Tuning a minibinder against a Dyadobacter plasmid stabilization protein

The target is a plasmid stabilization protein from an unclassified Dyadobacter, possibly just one domain of it.

Target sequence: MVVLFVNRFRKDLKSVPQNVRKKVFDVIQKLEAAESLEKSGLDCRKMEGQKSHEHYYRIRIGDWRIGVEYIHPDVTLLRVLSRGEIYKSFP

Starting minibinder: MSLKYLNILSEDEIKELAEYMKGGSFAKFATALLIVYDDISDKKIDALLEDFKKNPKEYNKFFKKYRQ

Here is the predicted structure of the unmutated complex.
Amino acid sequence: MVVLFVNRFRKDLKSVPQNVRKKVFDVIQKLEAAESLEKSGLDCRKMEGQKSHEHYYRIRIGDWRIGVEYIHPDVTLLRVLSRGEIYKSFP
Amino acid sequence: MSLKYLNILSEDEIKELAEYMKGGSFAKFATALLIVYDDISDKKIDALLEDFKKNPKEYNKFFKKYRQ
């Protein structure tokens, strides 16, 4: 798939530990190699309470979450937040 | 020569970055920079990312040769 990277996501990456940045790199590799989000092998769930035109998902990596917008074949990396923070700040 | 902004990085940082860049996309390059250069300033990373966007094949050729 095509993985897109926004400036807000870069800012989030600067604030997380380096081991989390390495895990995010592995997620990007899996997303780019996969045919779809569902076939990526990642622990991914659609965000609850969305309207029909909203396509926000979160990917679990340990105690961290990657917030994405998924419109096949594009996956836009929007946020990387702690598990508690993602429900407050994402979308 | 065409990769003038790589002198922002140390030789050890370039070596580590080359290990990440095995078929590098923009998203991989941006993330790998933040891994190998933990405290890179916004000005420095913006320059490297813009140069990558303009010269993606040159960066990938450079990293391929570096990994030999």

None of these binders was made or tested, so every structure and binding effect below is a prediction.

The first design put glycine in place of the binder's Ala30, which lay against the target's Phe5, and serine in place of Ile45, which rested on the target's Arg10. Predicted binding was about unchanged, so the starting design remained the running best. Glycine hardly reached Phe5, while serine hydrogen-bonded to Arg10 and the binder's Leu49 settled against that arginine too. Small losses and gains may have cancelled.

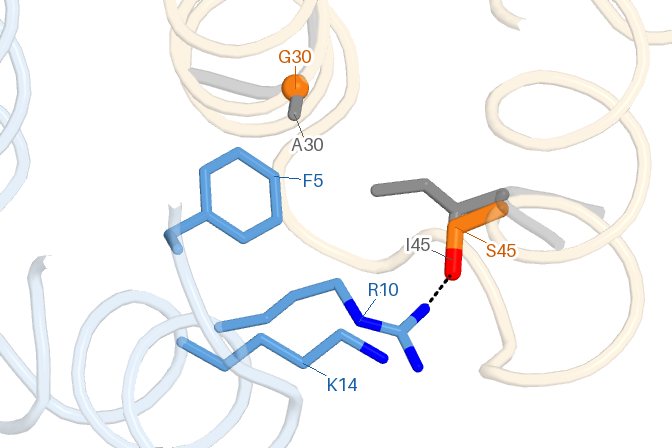
Serine in place of Ile45 and glycine in place of Ala30 near target Phe5, Arg10 and Lys14, with old side chains gray, new ones orange and target residues blue. The close-ups each come from a single predicted structure, whose polar contacts are dashed; the description keeps to bonds found in a majority of the models.

Next came isoleucine in place of Ala32, which touched target Phe25, and glutamate in place of Ile35, which lay across target Gln18, Arg21, Lys22 and Phe25. The predicted effect was strongly negative. No reliable binding pose emerged, leaving no contacts to inspect. Crowding Phe25 from one side while taking away a hydrophobic partner on the other is a possible cause.

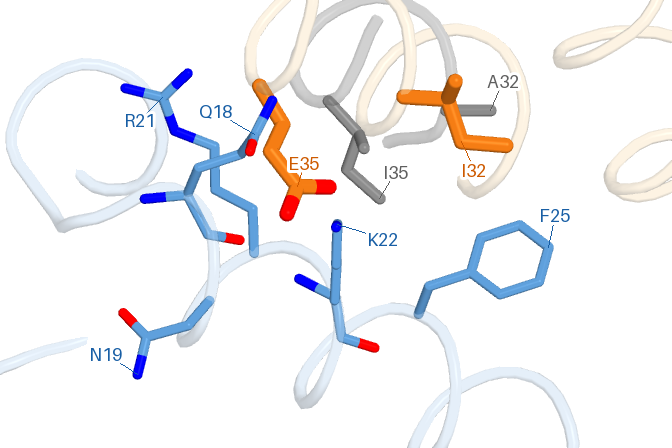
Glutamate in place of Ile35 and isoleucine in place of Ala32, overlaid on the earlier pose by target Gln18, Arg21, Lys22 and Phe25.

The third design had asparagine in place of Lys28, tryptophan in place of Leu34 and tyrosine in place of Asp46. Lys28 had touched target Phe25 and Gln29 and paired with Glu32, Leu34 had sat against target Leu13 and Lys14, and Asp46 had paired with target Arg10. It came out far behind in the prediction, with no dependable pose. Two salt bridges were given up, and tryptophan may have been too bulky for the leucine's space.

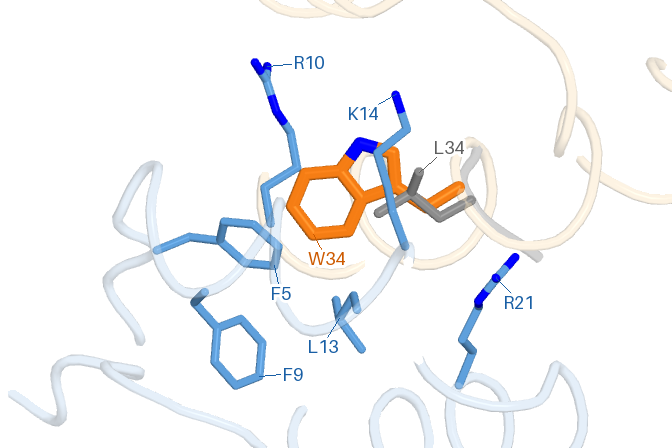
Tryptophan in place of Leu34, overlaid on the earlier pose among target Phe5, Arg10, Leu13, Lys14 and Arg21.

Another design used glycine in place of Ala27, alanine in place of Leu34 and valine in place of Ile35. The old residues had covered target Val3 and Ile28, Leu13 and Lys14, and the patch from Gln18 to Phe25, respectively. It was expected to be a much weaker binder, and its position on the target was uncertain. All three mutations removed carbon from one helix, probably leaving too little hydrophobic surface to bury.

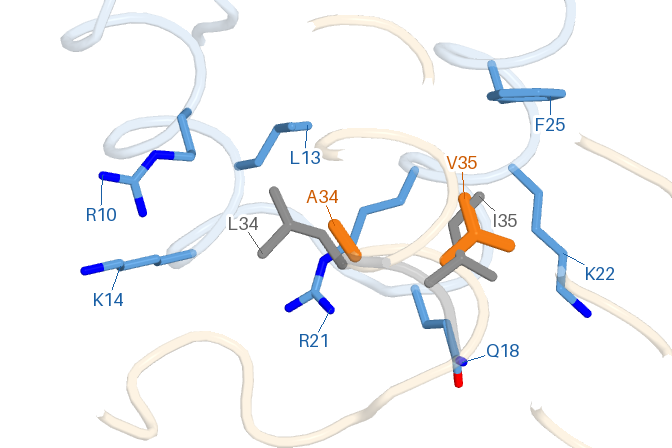
Valine in place of Ile35 and alanine in place of Leu34, with target Leu13, Lys14, Arg21 and Phe25.

Valine in place of Ile35, a neighbor of target Gln18, Arg21, Lys22 and Phe25, was then paired with leucine in place of Phe26, which touched target Phe5. This design was predicted to bind worse. Leucine still met Phe5, and valine kept Arg21, Lys22 and the backbone hydrogen bond to Gln18, but it no longer reached Phe25. Isoleucine's extra carbon may matter, though the leucine could share the blame.

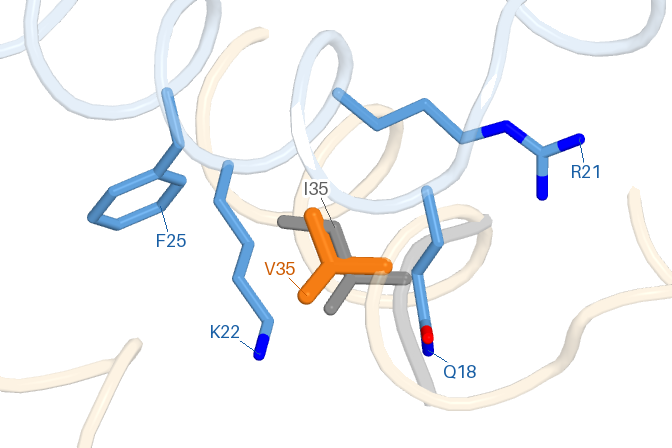
Valine in place of Ile35 beside target Gln18, Arg21, Lys22 and Phe25.

The sixth design placed methionine in place of Ala27, threonine in place of Ala30 and leucine in place of Ile35. The alanines had faced target Val3, Ile28 and Phe5, and the isoleucine the patch around Arg21 and Phe25. These mutations were expected to hurt badly, and no trustworthy pose was found. Enlarging both alanines may have propped the helix away from the target's strands.

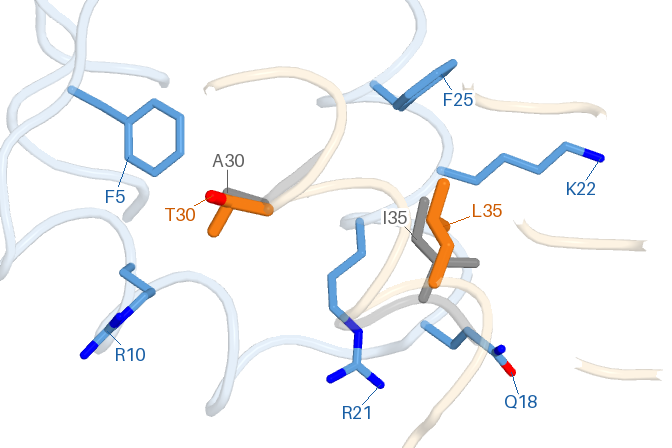
Leucine in place of Ile35 and threonine in place of Ala30, with target Phe5, Arg10, Arg21 and Phe25.

Then came valine in place of the binder's Ser25, which hydrogen-bonded to target Glu32, and valine in place of Leu49, which only grazed target Arg10. The design fell far behind in the prediction. Val25 touched Glu32 without a hydrogen bond, Val49 just brushed Phe5, and the binder's Ala27 and Thr31 both lost target Ile28. A hydroxyl probably suits that carboxylate better, and a serine just ahead of a helix can also cap it.

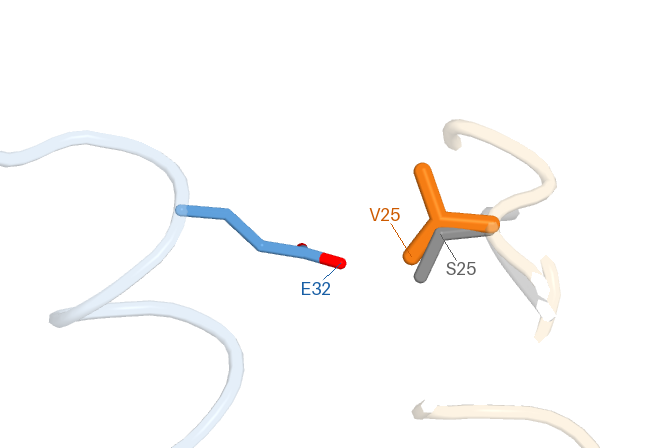
Valine in place of Ser25 next to target Glu32.

The eighth design had leucine in place of Lys28, valine in place of Thr31 and lysine in place of Tyr37. Lys28 had touched target Phe25 and Gln29 and formed a salt bridge with Glu32, Thr31 had met target Phe25 and Ile28, and Tyr37 had no lasting contact. It was predicted to bind better and became the running best, with all three mutations carried forward. Leu28 spread over the target's Phe25, Ile28, Gln29 and Glu32, Val31 reached its Leu13, Val24 and Phe25, and Lys37 stayed clear. The binder's Leu34 and Asp38 also gained hydrogen bonds to Gln18. Covering this hydrophobic patch plausibly outweighed the lost salt bridge, though no mutation was tested alone.

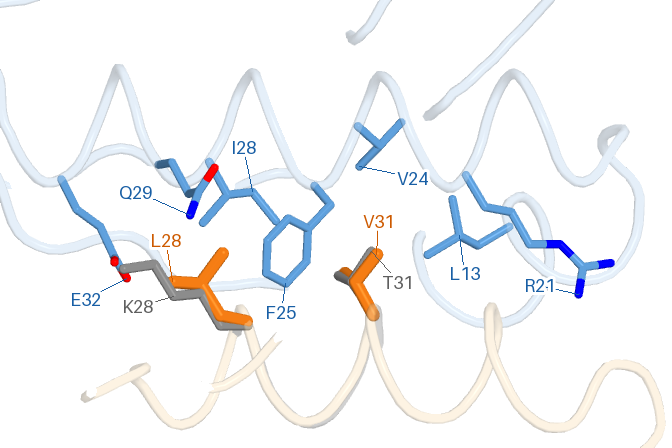
Valine in place of Thr31 and leucine in place of Lys28, with target Leu13, Val24, Phe25, Ile28, Gln29 and Glu32.

Onto that went methionine in place of Leu34, glutamate in place of Ile35 and threonine in place of Ile45. The old side chains had rested on target Leu13 and Lys14, on Arg21, Lys22 and Phe25, and on Arg10, respectively. The predicted effect was large and negative. Glu35 bonded to Gln18 and paired with Arg21 but left Phe25. Met34 kept its packing but lost its backbone hydrogen bonds, and Thr45 scarcely met Arg10. The new salt bridge apparently could not make up for the lost packing.

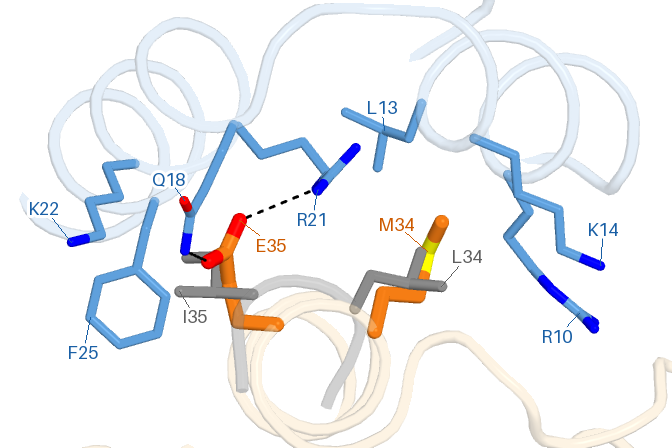
Methionine in place of Leu34 and glutamate in place of Ile35, with target Leu13, Lys14, Gln18, Arg21 and Phe25.

The tenth design used aspartate in place of Tyr20, threonine in place of Asp38 and alanine in place of Ser41. Tyr20 had leaned on target Phe25, Asp38 had bonded to target Gln18 and Arg21, and Ser41 had skimmed target Lys14. It was expected to be a weaker binder than the running best. Asp20 made little contact with Phe25, Thr38 merely rested on Arg21, and Ala41 had no stable partner. Trading an aromatic ring for a charge beside Phe25 is a likely cost.

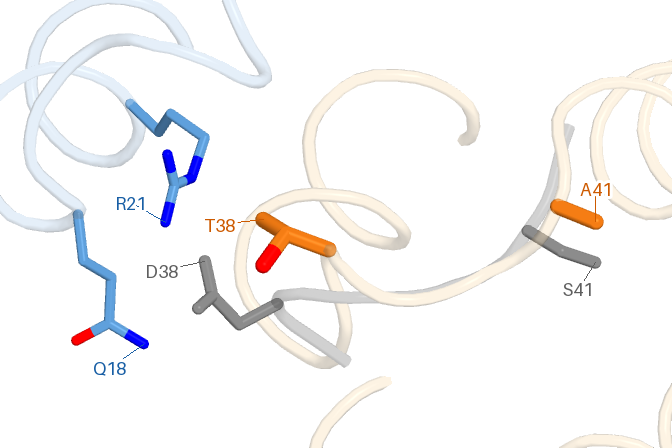
Threonine in place of Asp38 and alanine in place of Ser41, with target Gln18 and Arg21.

Next were glutamate in place of Leu28, proline in place of Ile35 and isoleucine in place of Asp38. Leu28 had spanned target Phe25, Ile28, Gln29 and Glu32, Ile35 had touched target Arg21, Lys22 and Phe25, and Asp38 had bonded to Gln18 and Arg21. Predicted binding was far worse, and the complex had no convincing pose. Glutamate would bring negative charge near target Glu32, and proline could distort the binding helix.

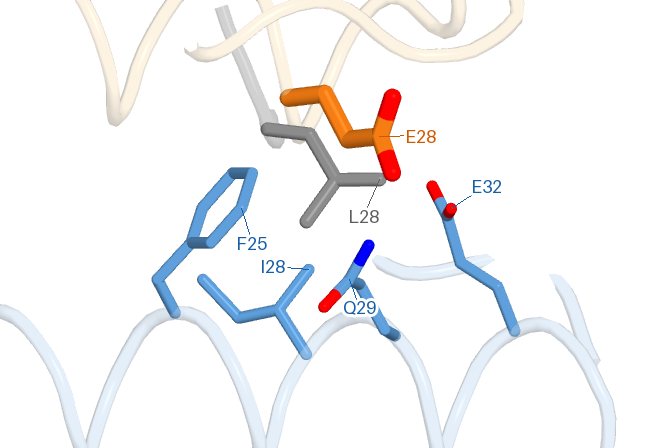
Glutamate in place of Leu28, with target Phe25, Ile28, Gln29 and Glu32.

The twelfth design put glutamine in place of Ile35, which lay on target Arg21, Lys22 and Phe25, and glutamate in place of Asp38, the partner of target Gln18 and Arg21. It came out behind in the prediction. Gln35 hydrogen-bonded to Arg21 and the backbone of Gln18, and Glu38 kept the salt bridge. However, binder positions 32 and 35 both lost Phe25, and Val31 lost target Val24. Polar bonds again seemed a poor exchange for hydrophobic contact.

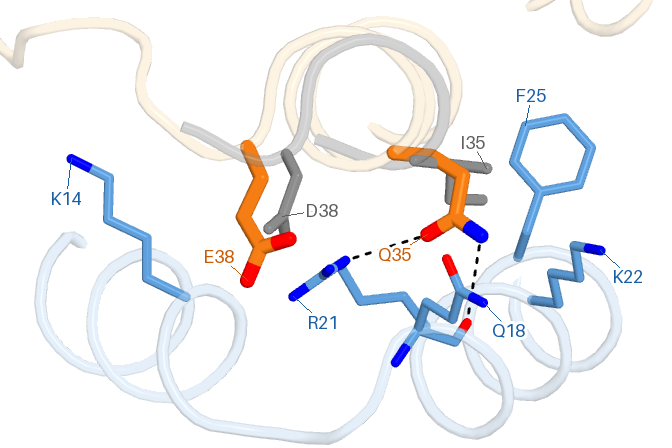
Glutamine in place of Ile35 and glutamate in place of Asp38, with target Gln18, Arg21, Lys22 and Phe25.

Another design combined lysine in place of Leu28, asparagine in place of Asp38 and isoleucine in place of Leu49. These had respectively covered the patch around target Phe25 and Ile28, bonded to Gln18 and Arg21, and grazed Arg10. The set was expected to hurt a great deal. Lysine regained its salt bridge to target Glu32 but missed Ile28, Asn38 hydrogen-bonded to Arg21, and Ile49 met Phe5 and Arg10. This fits a preference for leucine at 28, although the contacts hardly explain so large a drop.

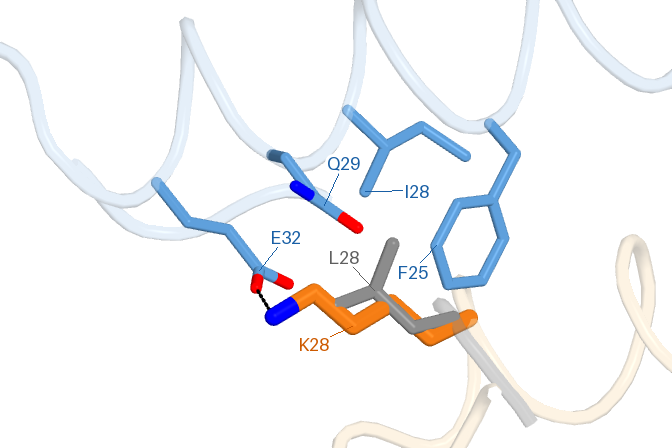
Lysine in place of Leu28, with target Phe25, Ile28, Gln29 and Glu32.

The fourteenth design had glycine in place of Ala27, serine in place of Ala32 and valine in place of Leu34. Ala27 had touched target Val3 and Phe5, Ala32 target Phe25, and Leu34 target Leu13 and Lys14. It was predicted to bind much worse. Gly27 and Ser32 made only glancing contacts, Val34 kept its packing without the backbone hydrogen bonds, and the binder's Phe26 and Ala30 came off Phe5. All three new residues favor helices less than the old ones, which may have compounded the thinner packing.

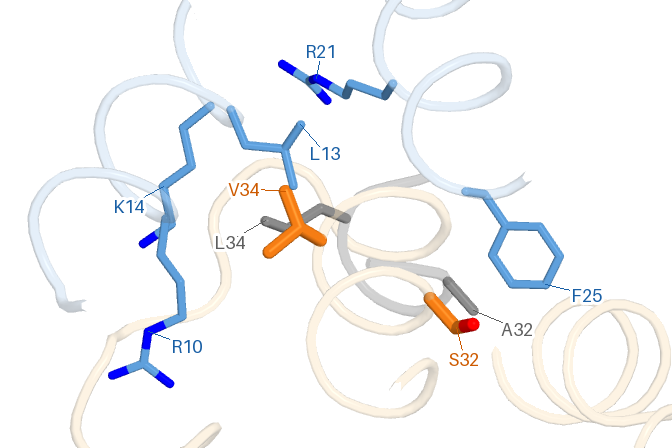
Valine in place of Leu34 and serine in place of Ala32, with target Leu13, Lys14, Arg21 and Phe25.

Then came serine in place of Tyr20, which touched target Phe25, with lysine in place of Ala27 and threonine in place of Ala30, both neighbors of target Phe5. A far weaker binder was expected. Ser20 still met Phe25, but Lys27 only skimmed the target's Val3, Leu4, Phe5 and Glu32, Thr30 shifted to Arg10, and the binder's Phe26 lost Phe5. Larger, more polar side chains probably fit poorly against this hydrophobic strand surface.

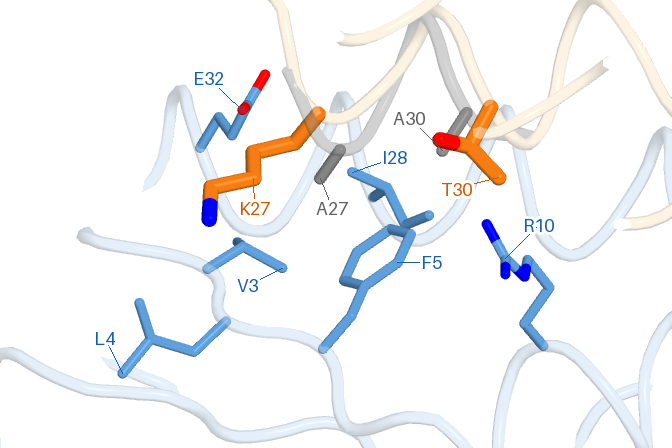
Lysine in place of Ala27 and threonine in place of Ala30, with target Val3, Leu4, Phe5, Arg10 and Glu32.

The sixteenth design used proline in place of Asp38, which bonded to target Gln18 and formed a salt bridge with Arg21, and glutamate in place of Lys65, which had no persistent contact. The predicted effect was positive, and both mutations passed into the new running best. Pro38 only brushed target Lys14 and Arg21, Glu65 stayed off the target, and the binder's Leu34 lost its backbone hydrogen bonds, so the contacts do not explain the gain. Proline may stiffen the loop, or glutamate may suit the target's net positive charge. Either way, the Asp38 salt bridge was dispensable here.

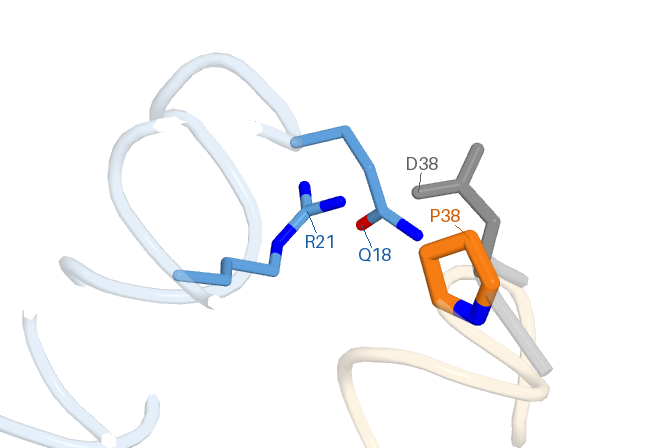
Proline in place of Asp38 near target Gln18 and Arg21.

Next came serine in place of Met1, phenylalanine in place of Leu9 and glutamine in place of Glu13, three binder positions with no regular target contact. The prediction was essentially level, and the running best was kept. The new residues also stayed away from the target, which probably explains the indifference, although the binder's Ala32 slipped off target Phe25.

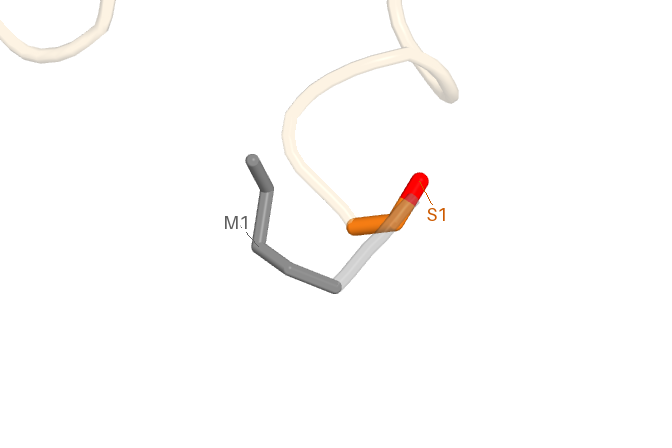
Serine in place of Met1, with the earlier binder overlaid on the new pose and no target residue near enough to draw.

The eighteenth design had valine in place of Phe26, leucine in place of Ala27 and asparagine in place of Asp46. Phe26 had touched target Phe5, Ala27 target Val3 and Phe5, and Asp46 had paired with target Arg10. It was predicted to bind worse. Val26 lost Phe5, and Asn46 held Arg10 by a hydrogen bond only. Leu27 added target Ile28, but the binder's Val31 lost Leu13, Val24 and Ile28, suggesting that the larger residue pushed the helix out of its seat.

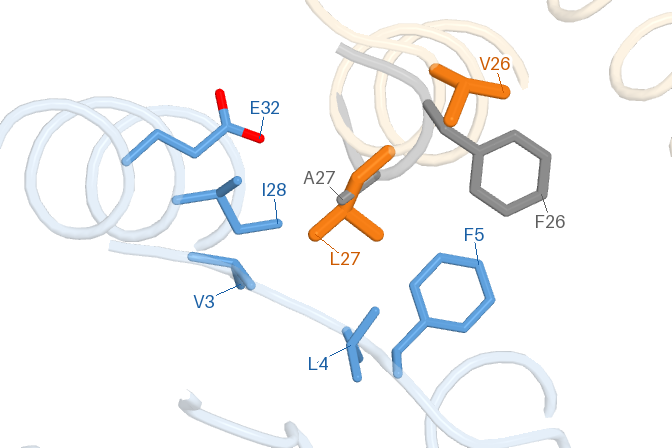
Leucine in place of Ala27 and valine in place of Phe26, with target Val3, Leu4, Phe5, Ile28 and Glu32.

The best overall was the sixteenth design, carrying Leu28, Val31, Lys37, Pro38 and Glu65. It came out far ahead of the start in the prediction, with a confidently modelled interface.

Its sequence: MSLKYLNILSEDEIKELAEYMKGGSFALFAVALLIVKPDISDKKIDALLEDFKKNPKEYNKFFKEYRQ

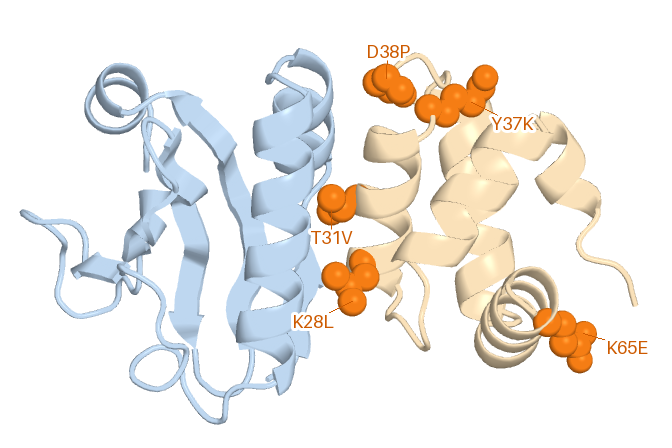
The whole final complex, with the target pale blue, the binder pale orange and side chains that differ from the start as orange spheres.

For this target, the predictions favor a helix presenting snug, medium-sized hydrophobic side chains. The binder's Leu28, Val31, Leu34 and Ile35 cover the target's Leu13, Val24, Phe25 and Ile28 and the neighboring side chains of Lys14, Arg21 and Lys22. Target Phe25 is the hub, also touched by the binder's Tyr20 and Ala32. Against target Val3 and Phe5, the favored arrangement is an aromatic residue at 26 with alanines at 27 and 30. Around the rim, the best design kept Ser25 bonded to target Glu32, the Ile40 backbone and Asp42 bonded to target Lys14, and Ile45 and Asp46 on target Arg10, while loop position 38 accepted proline.

The predictions argue against polar or charged residues at binder positions 28 and 35, even when they form salt bridges, against enlarging or removing the side chain of Ala27, and against replacing Leu34 or losing the Ser25 hydroxyl. Every design changed several residues at once, so these preferences are inferences, best supported at the repeatedly varied positions 27, 28, 34 and 35.